Redesigning a nanobody against a CbiX/SirB domain protein

The target is a CbiX/SirB N-terminal domain-containing protein from a Leptospiraceae bacterium.

Target sequence: MRSNRGFILLDHGSRRAEANAVVEAVAGEIQNRRPDLSVAWAHLEICPPDLRSVVANMAEDGKREIIVHPFMLAPGKHAARDIPGLVATLESEYPQISFRVTAPIGAHPDLATIVLDRAKV

Starting nanobody, numbered sequentially rather than by an antibody scheme: QVQLVESGGGLVQAGGSLRLSCAASGLTFSTYVNGWFRQAPGKEREFVAAIGPAGATFYADSVKGRFTISRDNSKNTQYLQMNSLKPEDTAVYYCAATSPYRPNYYRNADYWGQGTQVTVSS

A model of the two together, with the target as the first chain:
Amino acid sequence: MRSNRGFILLDHGSRRAEANAVVEAVAGEIQNRRPDLSVAWAHLEICPPDLRSVVANMAEDGKREIIVHPFMLAPGKHAARDIPGLVATLESEYPQISFRVTAPIGAHPDLATIVLDRAKV
Amino acid sequence: QVQLVESGGGLVQAGGSLRLSCAASGLTFSTYVNGWFRQAPGKEREFVAAIGPAGATFYADSVKGRFTISRDNSKNTQYLQMNSLKPEDTAVYYCAATSPYRPNYYRNADYWGQGTQVTVSS
Repeated sequence: MRSNRGFILLDHGSRRAEANAVVEAVAGEIQNRRPDLSVAWAHLEICPPDLRSVVANMAEDGKREIIVHPFMLAPGKHAARDIPGLVATLESEYPQISFRVTAPIGAHPDLATIVLDRAKV
Repeated sequence: QVQLVESGGGLVQAGGSLRLSCAASGLTFSTYVNGWFRQAPGKEREFVAAIGPAGATFYADSVKGRFTISRDNSKNTQYLQMNSLKPEDTAVYYCAATSPYRPNYYRNADYWGQGTQVTVSS
């Protein structure tokens, strides 16, 4: 299916621009690789854009499906509870939209490849 | 009233360099995804480069390694440094700004400049 689906990378948010630039950069790379998706980033707190506002924009744009990816290696206890809870609230507010929360990056086996590449070994 | 004004276009020989500038009024660039698009005669407008609110940069494959987007927040101005120019880079270049809430900044924008001509002679 080539429908226009929403795909949101969601991190904690930071006062440090350098930290926020990471989710921006990865979202841009995903968008470049998947022109069939509408890729955005959002922050749980601290700085815009927040998840609710990004979802509102996607709903106005007619999205029927939104995938939320927690852009975190090891989400803490609060994020692990809070993200599904926030998405559940959004599901009730936008019954016309199908939401799915993916697993976070976690200990995905490709991370070892990235670490070795960064280390040049 | 939002206004984006491009400058710095012109005629340059292949292999040369140009620096485009875009000054904004009526909005604060640092809170938007800022970008450049270009349109050659008879072709669709295409994405060139973008810089996000936190400073992440994105480039079309055709310009990667040759073009550099940047922003000076104190002057509310963004720039496109274009090096190693080729005749294929000849186009009208448009400054753009897109709300960070909109996922399609790669293809479209909320605000557009009027464009500046870049012509690269062989």

All structures and binding effects here are computed, not measured.

The first candidate changes the nanobody's A to R at position 54, P to I at 103 and Y to L at 105. A54, in CDR2, rests on a target helix from A17 to E24. In CDR3, P103 touches target S38 and M58, and Y105 touches W41. The predicted binding verdict is strongly unfavorable. No reliable binding pose emerges, perhaps because arginine cannot fit where alanine did.

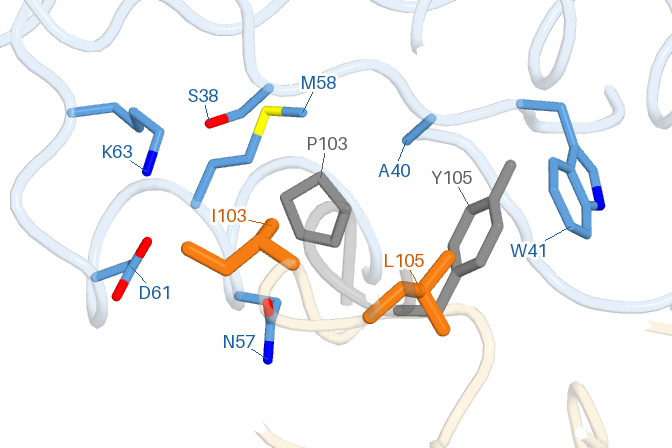
P to I at 103 and Y to L at 105, overlaid on the earlier pose, with old side chains gray, new ones orange and target residues including S38, W41 and M58 blue. The close-ups each come from a single predicted structure, whose polar contacts are dashed; a bond that most other predictions lack is treated as absent in the text.

Again from the start, we try P to W at position 53, Y to Q at 101 and R to T at 102. P53 lies against target W41, Y101 covers target P49, S53 and N57, and R102 grazes N57. After these mutations, predicted affinity is much lower. The nanobody cannot be placed confidently, possibly because two ring contacts are disturbed together.

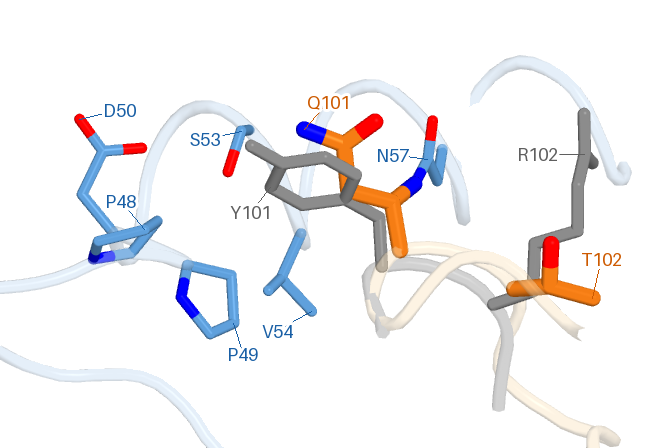
Y to Q at 101 and R to T at 102, near target P49, S53 and N57.

Next come P to T at position 100, R to I at 102 and P to Q at 103. On the target, P100 touches P49, R102 brushes N57, and P103 meets S38 and M58. This variant should bind far less tightly than the start. The pose shifts: T100 hydrogen bonds to target N57 and I102 reaches A27, Q31 and W41, but binder Y101 leaves P49 and S53, and A56 loses its bond to target E24. The prolines may have held CDR3 in shape.

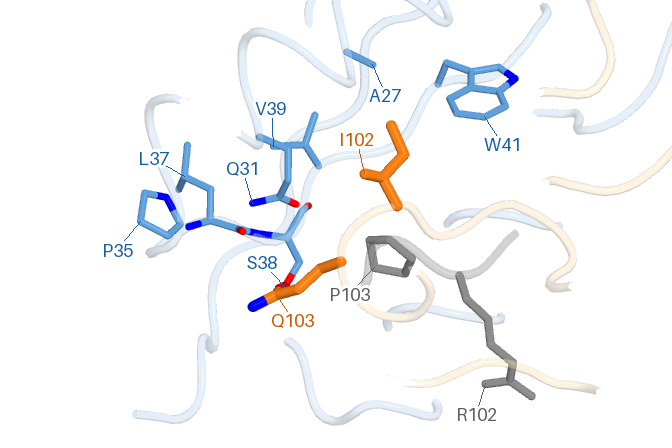
P to Q at 103 and R to I at 102, with target Q31, S38 and W41.

Another candidate has A to G at position 56, Y to W at 101 and Y to F at 106. A56 touches target E24 and A25, Y101 covers P49, S53 and N57, and Y106 meets Q31. Looking at these mutations, the predicted verdict is favorable, and all three carry forward in the best design so far.

Binder W101 keeps target P49 and S53, while F106 touches G28 as well as Q31. The G55 backbone joins G56 in bonding to target E24, and framework K64 forms a salt bridge with target E29. Glycine may help CDR2 curl around the acidic E24, though no mutation is tested alone.

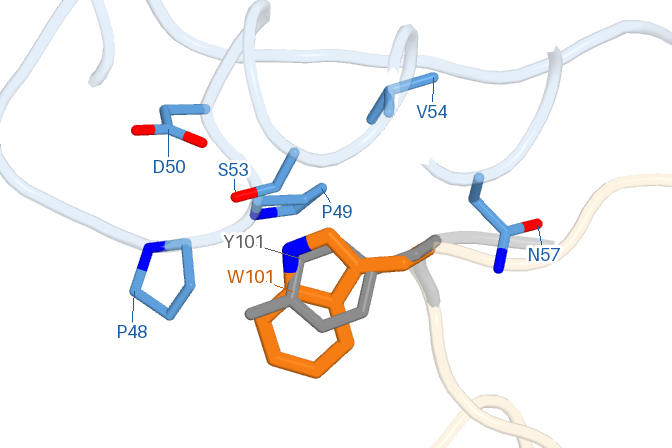
Y to W at 101, beside target P49, S53 and N57.

On that background, we try G to R at position 55, F to E at 58 and R to N at 102. G55 bonds to target E24, F58 now lies over G28, E29 and N32, and R102 rests on N57. Afterward, modelled affinity is far lower. No dependable pose is found; one possibility is repulsion between the new glutamate and target E29.

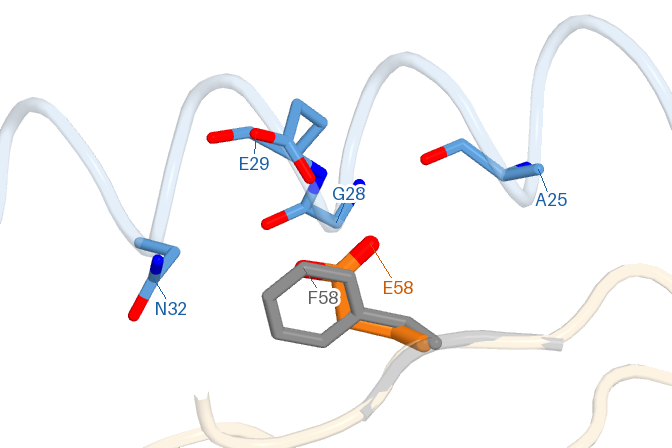
F to E at 58, overlaid on the earlier pose near target G28, E29 and N32.

Now take G to N at position 55, R to H at 102 and F to H at 106. The old residues contact target E24, N57 and the G28/Q31 pair, respectively. This variant should bind much less tightly than the best design so far. H102 and H106 gain hydrogen bonds to target N57 and N32, but N55 loses the backbone bond to E24. That bond may need a turn that glycine adopts more easily.

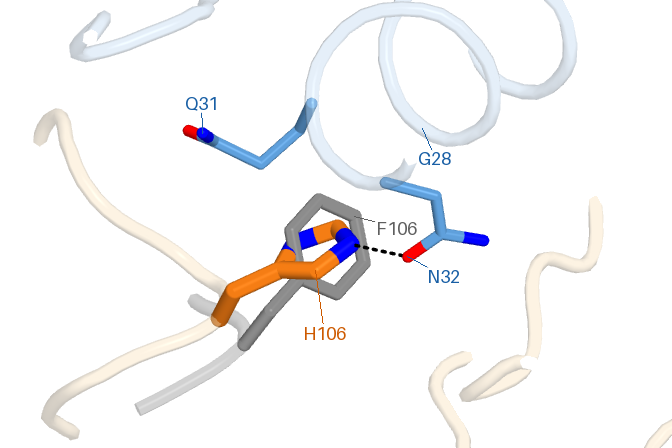
F to H at 106, with target G28, Q31 and N32.

The next candidate combines G to Q at position 55, F to L at 58 and Y to G at 105. G55 bonds to target E24, F58 covers the helix around G28, and Y105 leans on W41. The computed verdict is heavily unfavorable. The pose is unresolved, but losing a turn glycine and two aromatic rings plausibly unsettles both loops.

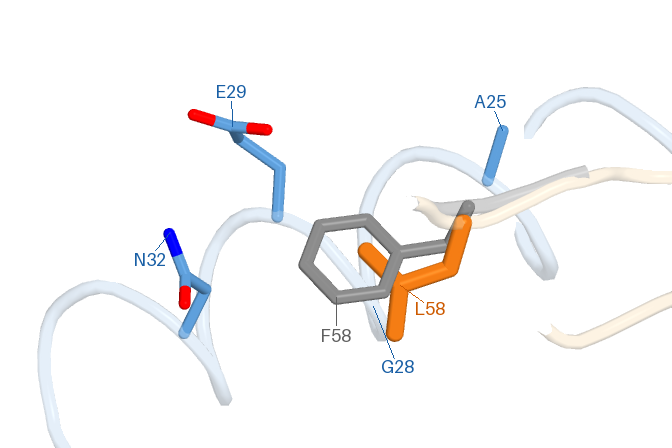
F to L at 58, overlaid on the earlier pose beside target G28, E29 and N32.

Then come G to F at position 56, R to V at 102 and Y to S at 105, replacing residues that contact target E24, N57 and W41, respectively. After these mutations, expected affinity falls sharply. No convincing pose appears, and phenylalanine may be too large for the CDR2 turn.

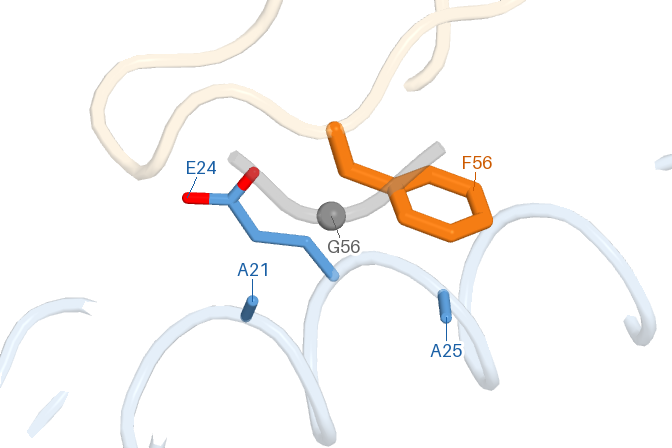
G to F at 56, near target A21, E24 and A25.

Another set is P to Q at position 53, F to H at 58 and P to N at 100. The original rings sit on target W41, the helix around G28, and P49. This variant should bind far more weakly than the best design so far. Its placement is uncertain, perhaps because polar side chains substitute poorly for nonpolar packing.

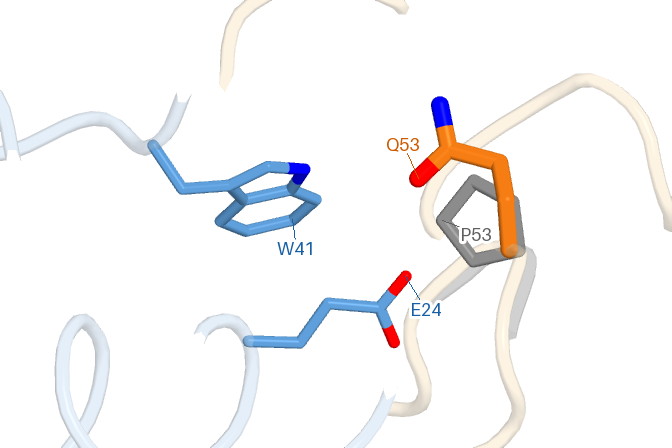
P to Q at 53, overlaid on the earlier pose with target E24 and W41.

Next are G to S at position 56, P to R at 100 and Y to F at 105, where the existing residues meet target E24, P49 and W41. The predicted verdict is strongly unfavorable. Two of these mutations are chemically modest, but without a trustworthy pose the cause remains open.

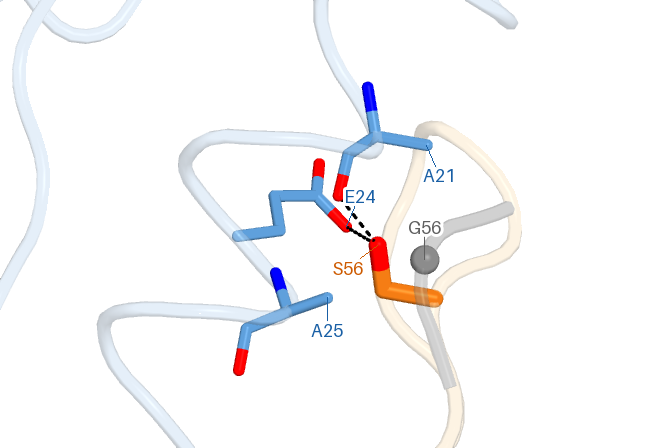
G to S at 56, beside target A21, E24 and A25.

We then try F to I at position 58, W to Y at 101 and P to V at 103. F58 covers target G28, E29 and N32, W101 meets P49 and S53, and P103 now only skims target S38, N57 and D61. With these mutations, computed affinity is much lower. Y101 keeps both contacts and V103 meets target S38 and M58, while I58 retains only G28. Reduced helix coverage or lost proline rigidity could be responsible.

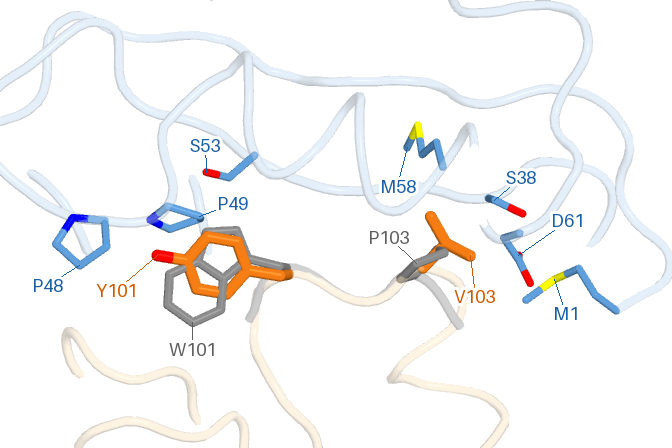
W to Y at 101 and P to V at 103, with target S38, P49, S53 and M58.

The following candidate has P to Y at position 53, F to K at 58 and R to T at 102. The old residues touch target W41, the helix around G28, and N57. It should bind much less tightly than the best design so far. No clear pose emerges; tyrosine may crowd target W41.

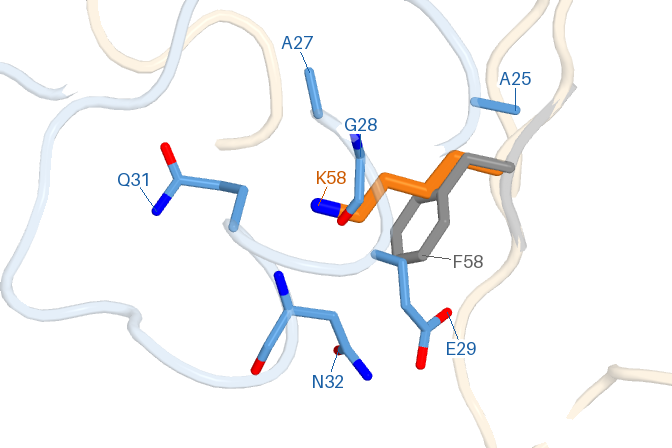
F to K at 58, overlaid on the earlier pose near target G28, E29 and N32.

Now consider G to M at position 56, F to Q at 58 and N to S at 104. G56 and N104 hydrogen bond to target E24 and S38, while F58 covers the helix. The modelled verdict is very unfavorable. The pose is again unreliable, consistent with limited room at 56, although the other mutations could matter as much.

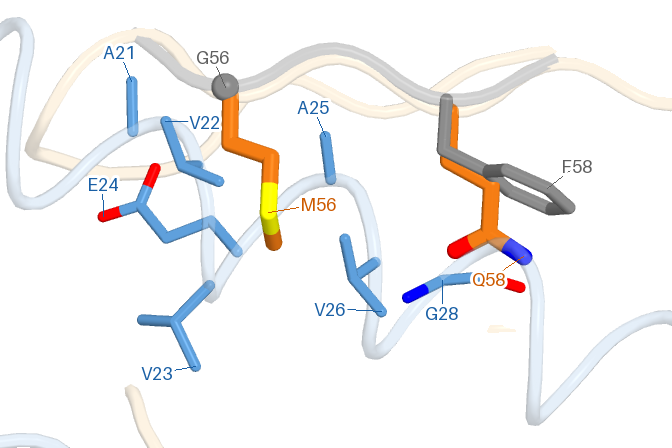
G to M at 56 and F to Q at 58, overlaid on the earlier pose along target E24, A25 and G28.

Another candidate makes G to Y at position 56, Y to D at 105 and F to D at 106. The old residues contact target E24, W41 and the G28/Q31 pair. After these mutations, predicted affinity drops steeply. There is no credible pose, and burying two negative charges where rings sat is probably costly.

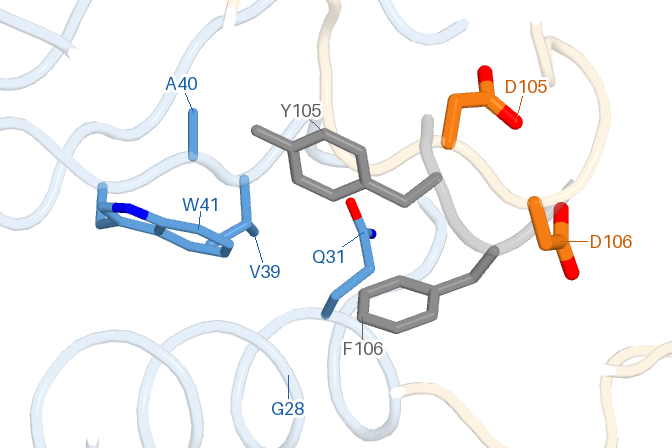
Y to D at 105 and F to D at 106, overlaid on the earlier pose with target G28, Q31 and W41.

Next we try F to N at position 58, P to N at 100 and F to Y at 106. Both phenylalanines rest on the target helix around G28, and P100 touches P49. This variant should bind less tightly than the best design so far. N58 keeps target G28 and hydrogen bonds to N32, but N100 only grazes W41, Y106 has no stable contact, and binder Y105 leaves W41. The new bond apparently cannot repay the lost packing.

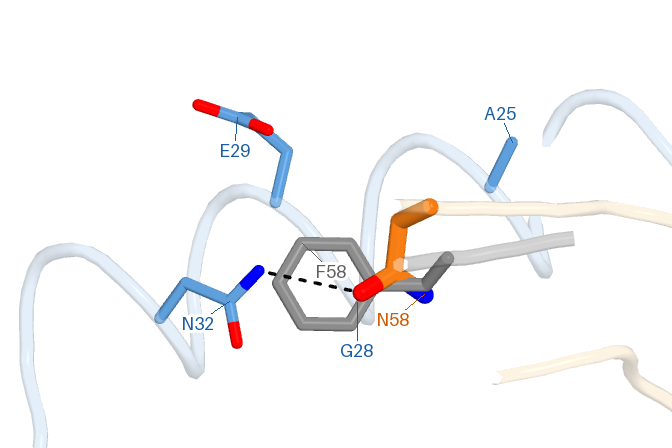
F to N at 58, with target G28, E29 and N32.

Now take T to M at position 57, W to Y at 101 and Y to V at 105. T57 brushes target A25, W101 covers P49 and S53, and Y105 leans on W41. Looking at these mutations, the predicted verdict is favorable, and all three are kept.

M57 and Y101 keep their predecessors' contacts. V105 nestles between the target helix (A27, G28, Q31) and strand (V39, A40, W41), its backbone bonding to Q31 and V39. Binder N104 also pairs with the V39 backbone. Compact, strand-friendly valine plausibly lets CDR3 lie along the strand, though its effect is not isolated. The gain comes despite binder P100 and F106 losing their contacts, and binder D61 approaching the like-charged target E29.

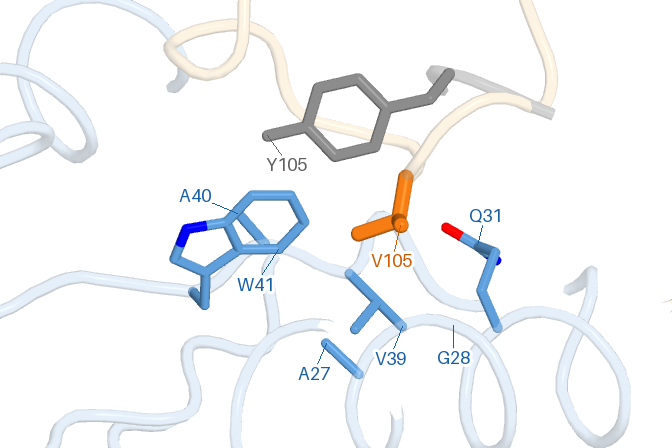
Y to V at 105, among target A27, G28, Q31, V39, A40 and W41.

This is the best design overall, predicted to bind far better than the start. It carries G56, M57, V105 and F106, with position 101 back to tyrosine.

Final sequence: QVQLVESGGGLVQAGGSLRLSCAASGLTFSTYVNGWFRQAPGKEREFVAAIGPAGGMFYADSVKGRFTISRDNSKNTQYLQMNSLKPEDTAVYYCAATSPYRPNVFRNADYWGQGTQVTVSS

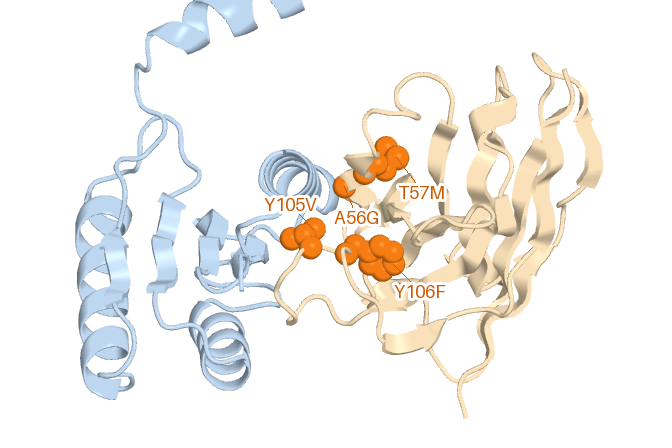
The whole final complex, with the target pale blue, the nanobody pale orange and side chains that differ from the start as orange spheres.

The predictions favor a compact CDR2 turn, with A54, G55 and G56 offering backbone hydrogen bonds to target E24. They also favor backbone pairing of N104 and V105 with target V39. Nonpolar character alone may not suffice at 105, since candidates carrying leucine or phenylalanine there fare poorly, albeit alongside other mutations.

Around these anchors, the favored binder keeps nonpolar V33 and P53 against target W41, phenylalanine at 58 over G28, and a large aromatic at 101 on P49 and S53. Binder K64 complements target E29, and R107 bonds to the P35 backbone. Because mutations come in groups, the warnings are tentative: the predictions disfavor enlarging positions 54 to 56, replacing F58, R102 or the prolines at 53, 100 and 103, putting acids at 105 and 106, and trading close packing for isolated side-chain hydrogen bonds.